Redesigning a minibinder for a DUF721 domain-containing protein

The target is a DUF721 domain-containing protein from a Flavobacteriales bacterium.

Target sequence: MKRDKNDMTLGEAIEYYLRSTKMYSRYQEQEVISNWNSVMGEAIARHTKDIQVRNSVLYVKLDSAVLRKELEMGREKVVRNLNSSVGFQVINTIKFI

Starting binder, 91 residues: MFESLEEKIFSIVEKLKEPISDENYDEYLELLEELRDLAKEKEDASDYYDAYKLFKVAAKYLKKKGYEKLYKKAKKFEKELKEIYEKYKNQ

All structures and outcomes here are computed predictions, not experimental measurements.

Round 1 tries Glu6Asp/Phe10Trp in the binder's first helix. Glu6 forms a salt bridge with target Arg26 and touches Met23 and Tyr27, while Phe10 nestles among target Leu18, Met23, Tyr24 and Tyr27. Should we expect these substitutions to improve the binder?

Result: No, expect a decline. The variant has no reliably predicted pose, and the starting design remains the baseline. A shorter acid may reach Arg26 poorly, or tryptophan may crowd its neighbours; the pair cannot tell us which.

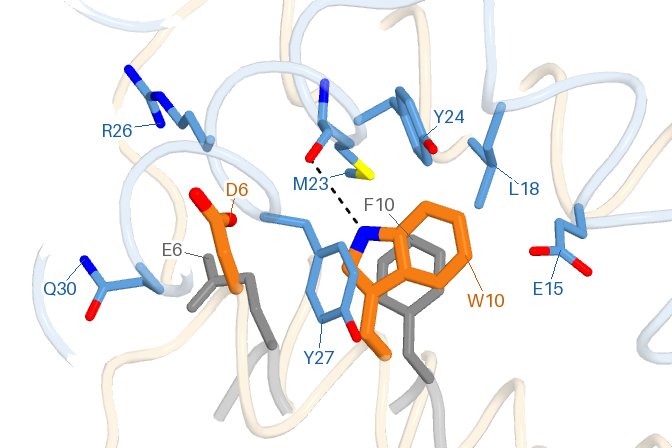
Glu6Asp/Phe10Trp near target Leu18, Met23, Tyr24, Arg26 and Tyr27, with old side chains gray, new ones orange and target residues blue. Only one of the repeated predictions is pictured each time, with dashes for its possible hydrogen bonds; the text counts only contacts that most of the models share.

Round 2 moves to the third helix, where binder Leu62 rests against target Leu10. With Leu62Trp, would predicted binding get stronger?

Result: No, it is predicted to weaken sharply, with no dependable placement on the target. Both side chains are hydrophobic, so the likely problem is the bulk of tryptophan.

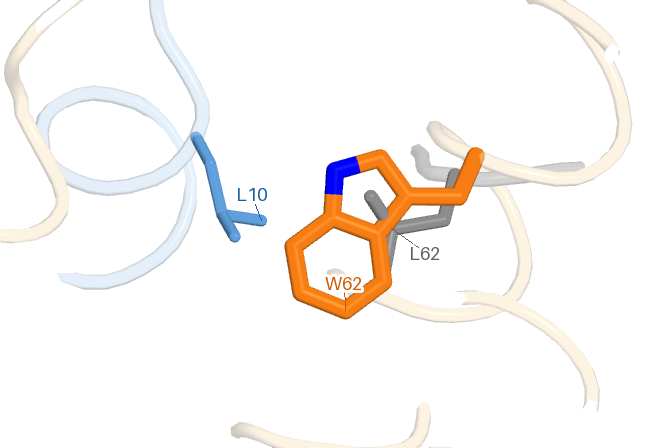
Leu62Trp overlaid on the baseline pose, beside target Leu10.

Round 3 is Phe10Lys, replacing the binder ring that contacts target Leu18, Met23, Tyr24 and Tyr27. What does it do to the modelled strength of the complex?

Result: It greatly weakens the modelled complex, leaving the pose uncertain. Lysine probably cannot replace the ring's broad packing, and burying its charge would be costly.

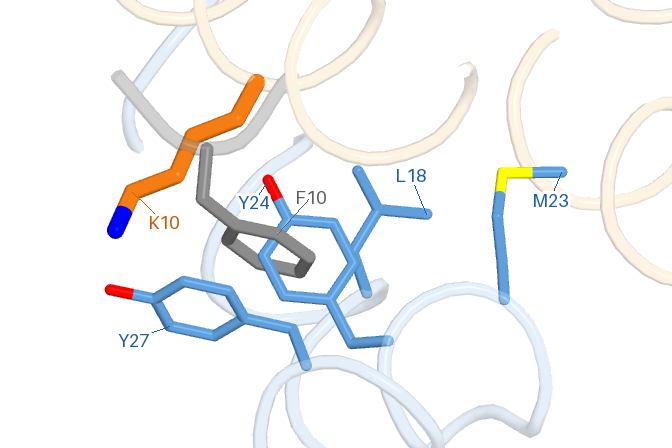
Phe10Lys among target Leu18, Met23, Tyr24 and Tyr27.

Round 4 brings Ser46Glu/Leu54Phe to the third helix. Binder Ser46 has no consistent partner on the target, and Leu54 touches target Ile14 and Leu18. Should we expect an improvement?

Result: Yes, improvement is expected, and both substitutions enter the baseline. Glu46 lies against target Lys22 and forms a salt bridge with it. Phe54 keeps the old contacts and adds target Tyr17. Either the charge pair or the fuller hydrophobic packing could explain the gain, or both.

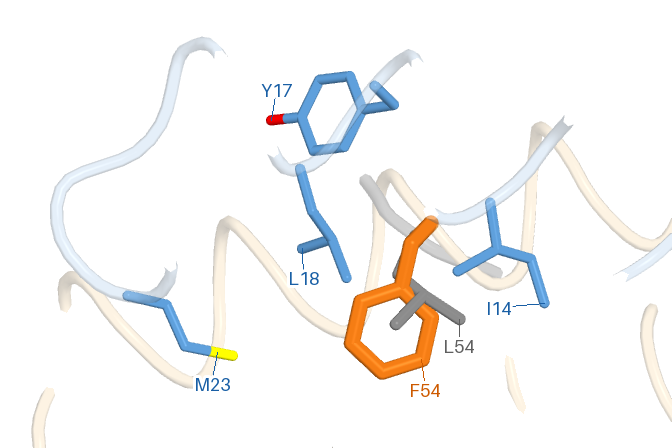
Leu54Phe with target Ile14, Tyr17, Leu18 and Met23.

Round 5 tests Glu6Arg. In the baseline, binder Glu6 leans on target Arg26 and Tyr27 and pairs its charge with the arginine. Would the substitution strengthen predicted binding?

Result: No, predicted binding becomes far weaker, and no convincing pose emerges. Reversing the charge presumably turns attraction to Arg26 into repulsion.

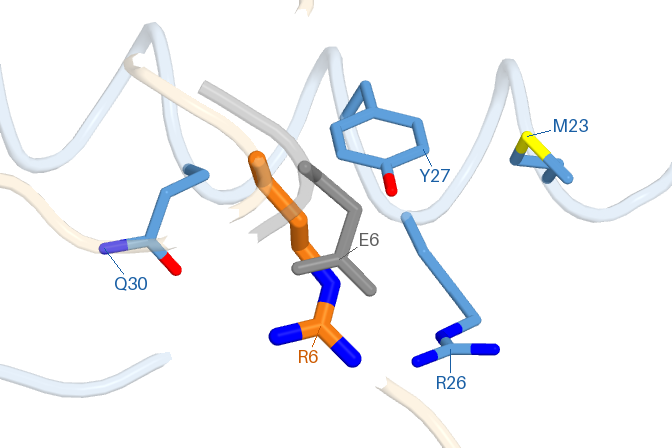
Glu6Arg near target Met23, Arg26, Tyr27 and Gln30.

In round 6, Asp50Phe replaces a third-helix residue that hydrogen-bonds to target Tyr17 and touches Thr21. What happens to the computed strength of the complex?

Result: The computed strength falls steeply, and the binder's position becomes unclear. Phenylalanine cannot make that hydrogen bond and may be too large for a spot suited to a small polar group.

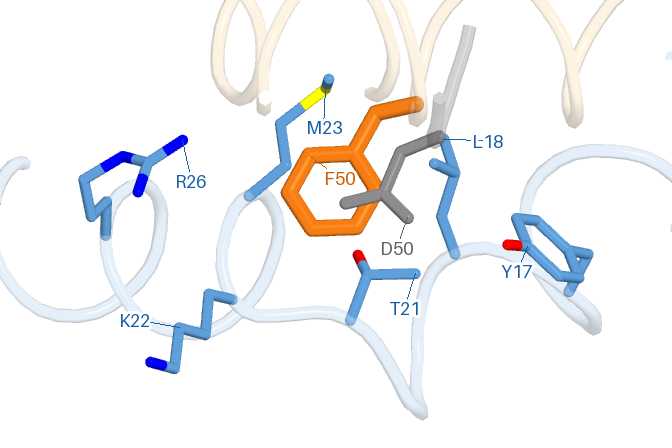
Asp50Phe overlaid on the baseline pose, near target Tyr17, Leu18 and Thr21.

Round 7 introduces Leu16Lys in the first helix. Binder Leu16 presses against target Leu10, and its backbone hydrogen-bonds to the backbone of target Gly11. Should we expect a better binder?

Result: No, expect a large decline, without a trustworthy pose. Lysine has the same backbone groups, so the likelier cause is a charge placed where nonpolar packing is needed.

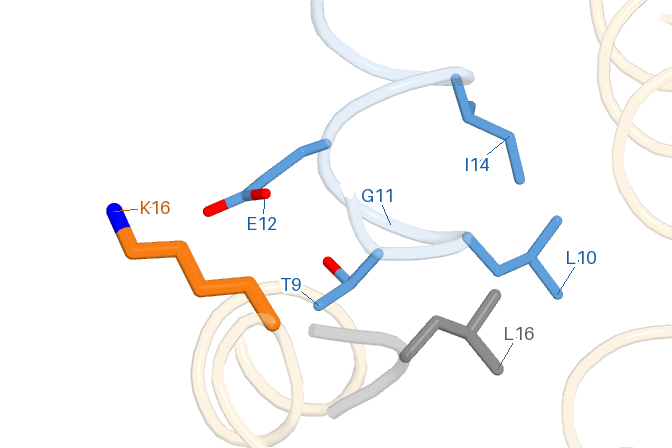
Leu16Lys overlaid on the baseline pose, near target Leu10, Gly11 and Ile14.

Round 8 returns to Phe10Lys, now alongside Glu46 and Phe54. Binder Phe10 still sits among target Leu18, Met23, Tyr24 and Tyr27. In this setting, would predicted binding get stronger?

Result: No, it is again predicted to weaken severely, with no settled pose. The gains from round 4 apparently cannot make up for losing this ring.

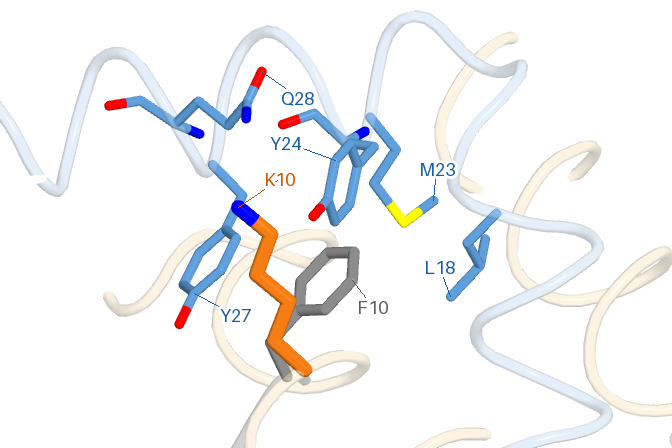
Phe10Lys overlaid on the baseline pose, with target Leu18, Met23, Tyr24 and Tyr27.

Round 9 combines Phe10Glu/Leu16Phe. Binder Phe10 covers the target's patch around Met23, while Leu16 meets target Leu10 and shares a backbone hydrogen bond with Gly11. How does the pair affect the modelled complex?

Result: It is predicted to be much weaker, and its arrangement is unresolved. A charge at binder position 10 is the natural suspect, given the lysine results, but the separate effect of Phe16 is unknown.

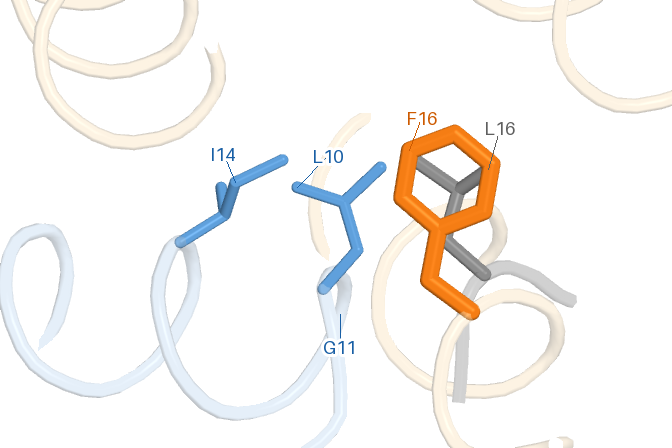
Leu16Phe overlaid on the baseline pose, near target Leu10, Gly11 and Ile14.

Round 10 tries Glu6Trp/Tyr61Leu. Binder Glu6 contacts target Tyr27 and forms the salt bridge to Arg26. Tyr61, in the third helix, lies along target Met8, Thr9 and Leu10 and hydrogen-bonds to the backbones of Met8 and Leu10. Should we expect the binder to improve?

Result: No, expect a steep decline, with no credible docking. Tryptophan lacks the negative charge and leucine lacks the hydroxyl, so either loss could be responsible.

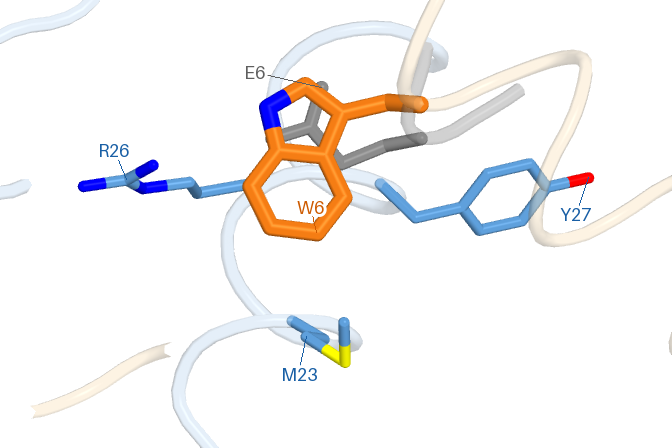
Glu6Trp beside target Met23, Arg26 and Tyr27.

Round 11 is Leu16Gln, at the binder residue that touches target Leu10 and bonds to the Gly11 backbone. With a neutral amide here, would predicted binding get stronger?

Result: No, it is predicted to be far weaker, and the pose is unreliable. Together with lysine, this suggests that polarity is poorly tolerated here even without a charge.

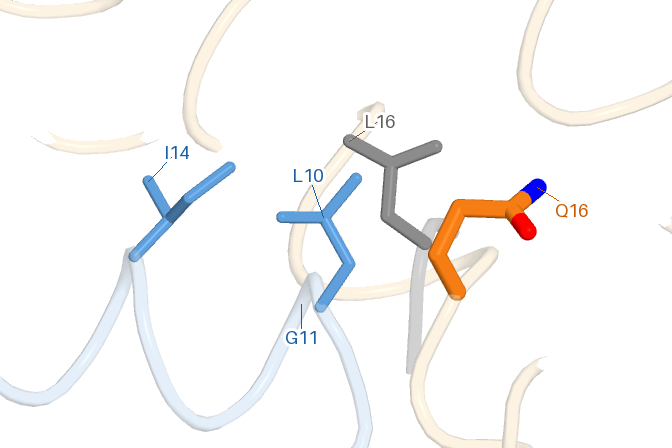
Leu16Gln near target Leu10, Gly11 and Ile14.

Round 12 puts Leu16Met at that same contact with target Leu10 and Gly11. What does it do to the predicted strength of the complex?

Result: Nothing notable is predicted, and the baseline keeps leucine. Met16 preserves both the packing and the backbone bond, although binder Lys17 loses its hydrogen bond to the backbone of target Thr9. A flexible nonpolar side chain seems an adequate stand-in.

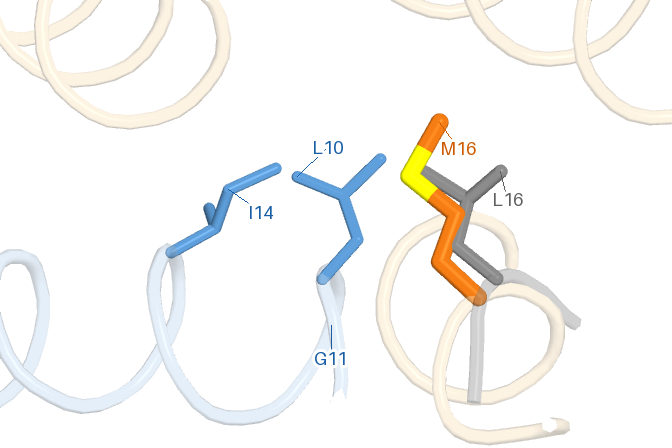
Leu16Met near target Leu10, Gly11 and Ile14.

Round 13 pairs Asp50Phe/Lys53Leu in the third helix. Binder Asp50 hydrogen-bonds to target Tyr17 and touches Thr21, and Lys53 lies against the same tyrosine. Should we expect an improvement?

Result: No, expect a major decline, with no well-defined pose. Asp50Phe was already very damaging alone, so we learn only that Leu53 does not rescue it.

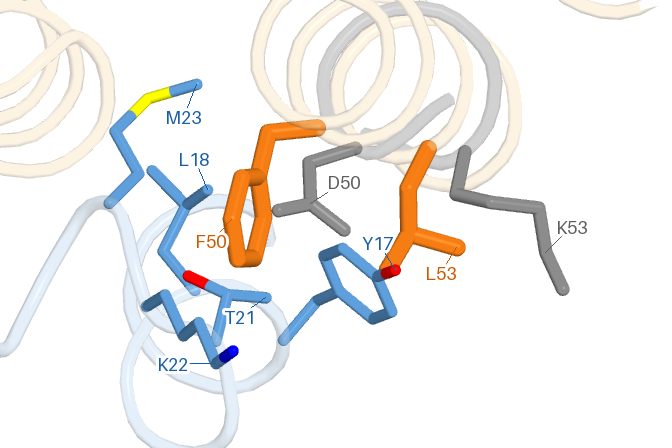
Asp50Phe/Lys53Leu overlaid on the baseline pose, near target Tyr17, Leu18 and Thr21.

In round 14, Ala58Gly removes a third-helix methyl group that contacts target Ile14. Would predicted binding get stronger?

Result: No, it is predicted to stay about the same, and the baseline retains alanine. Gly58 only grazes target Leu10 and Ile14, which suggests that the methyl contributes little.

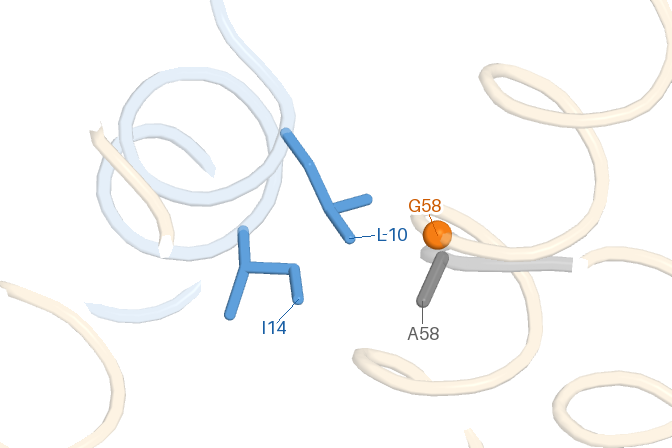
Ala58Gly beside target Leu10 and Ile14.

Round 15 tests Glu7Gln in the first helix. Binder Glu7 rests on target Tyr27 and Gln30 and hydrogen-bonds to Ser34. What does this do to the modelled complex?

Result: It is predicted to strengthen the complex, and Gln7 joins the baseline. The old contacts remain, with added hydrogen bonds to target Glu31 and the Gln30 backbone. The likely reason is that an amide can donate hydrogen bonds where a carboxylate only accepts them. It also removes a negative charge that lay near Glu31 in the starting design.

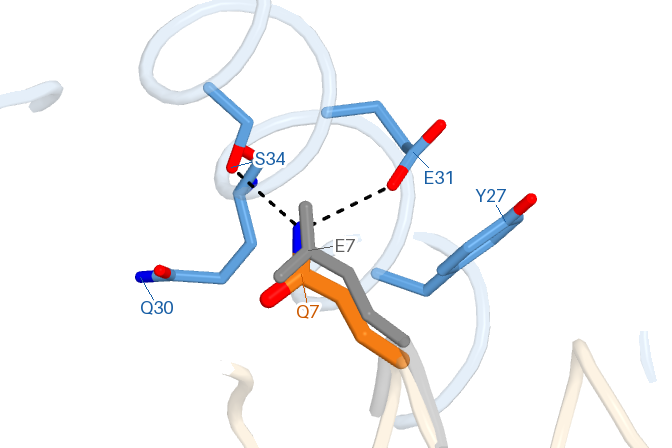
Glu7Gln with target Tyr27, Gln30, Glu31 and Ser34.

Round 16 introduces Lys42Phe in the loop before the third helix, where binder Lys42 sits near the likewise positive target Arg26. Should we expect the binder to improve?

Result: Yes, improvement is expected, and Phe42 is kept. Its ring settles against target Met23, while binder Val13 loses contact with target Glu15 and binder Asp47 with Met23. Relieved repulsion and new hydrophobic packing probably outweigh those losses.

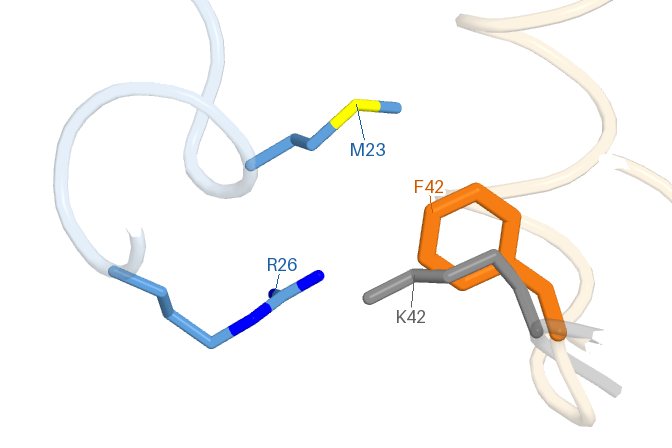
Lys42Phe near target Met23 and Arg26.

The best design overall carries Glu7Gln/Lys42Phe/Ser46Glu/Leu54Phe. It is predicted to be far better than the starting binder, and its interface is modelled with confidence.

Final sequence: MFESLEQKIFSIVEKLKEPISDENYDEYLELLEELRDLAKEFEDAEDYYDAYKFFKVAAKYLKKKGYEKLYKKAKKFEKELKEIYEKYKNQ

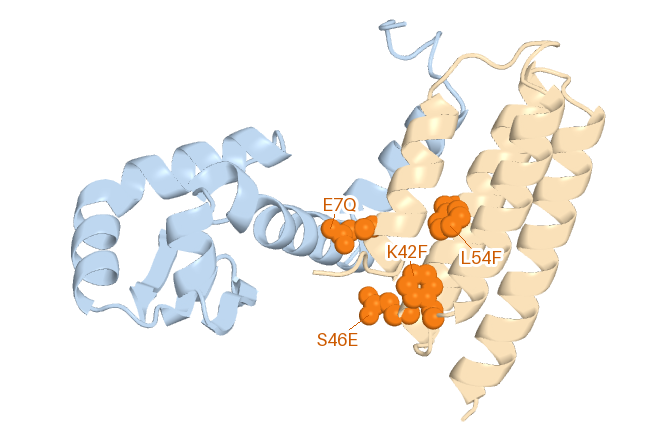
The whole final complex, with the target pale blue, the binder pale orange and side chains that differ from the start as orange spheres.

For this target, the predictions favor nonpolar side chains over its hydrophobic surface. Binder Phe10, Phe42 and Phe54 gather around target Met23, with Phe10 also covering Leu18, Tyr24 and Tyr27, and Phe54 covering Ile14, Tyr17 and Leu18. Target Leu10 is best met by leucine or methionine at binder position 16 and leucine at 62, with Tyr61 bonding to the nearby target backbone. Either alanine or glycine serves at binder position 58.

Around that core, the predictions favor matched polar partners: binder Glu6 and Asp47 for target Arg26, Glu46 for target Lys22, Asp50 for target Tyr17, and Gln7 for target Gln30, Glu31 and Ser34. Glu46 and Phe54 are supported only as a pair, and Asp47 and Tyr61 were never changed alone. The predictions argue against a charge at binder position 10, polar side chains at 16, bulky rings at 50 or 62, and positive charges facing target Arg26.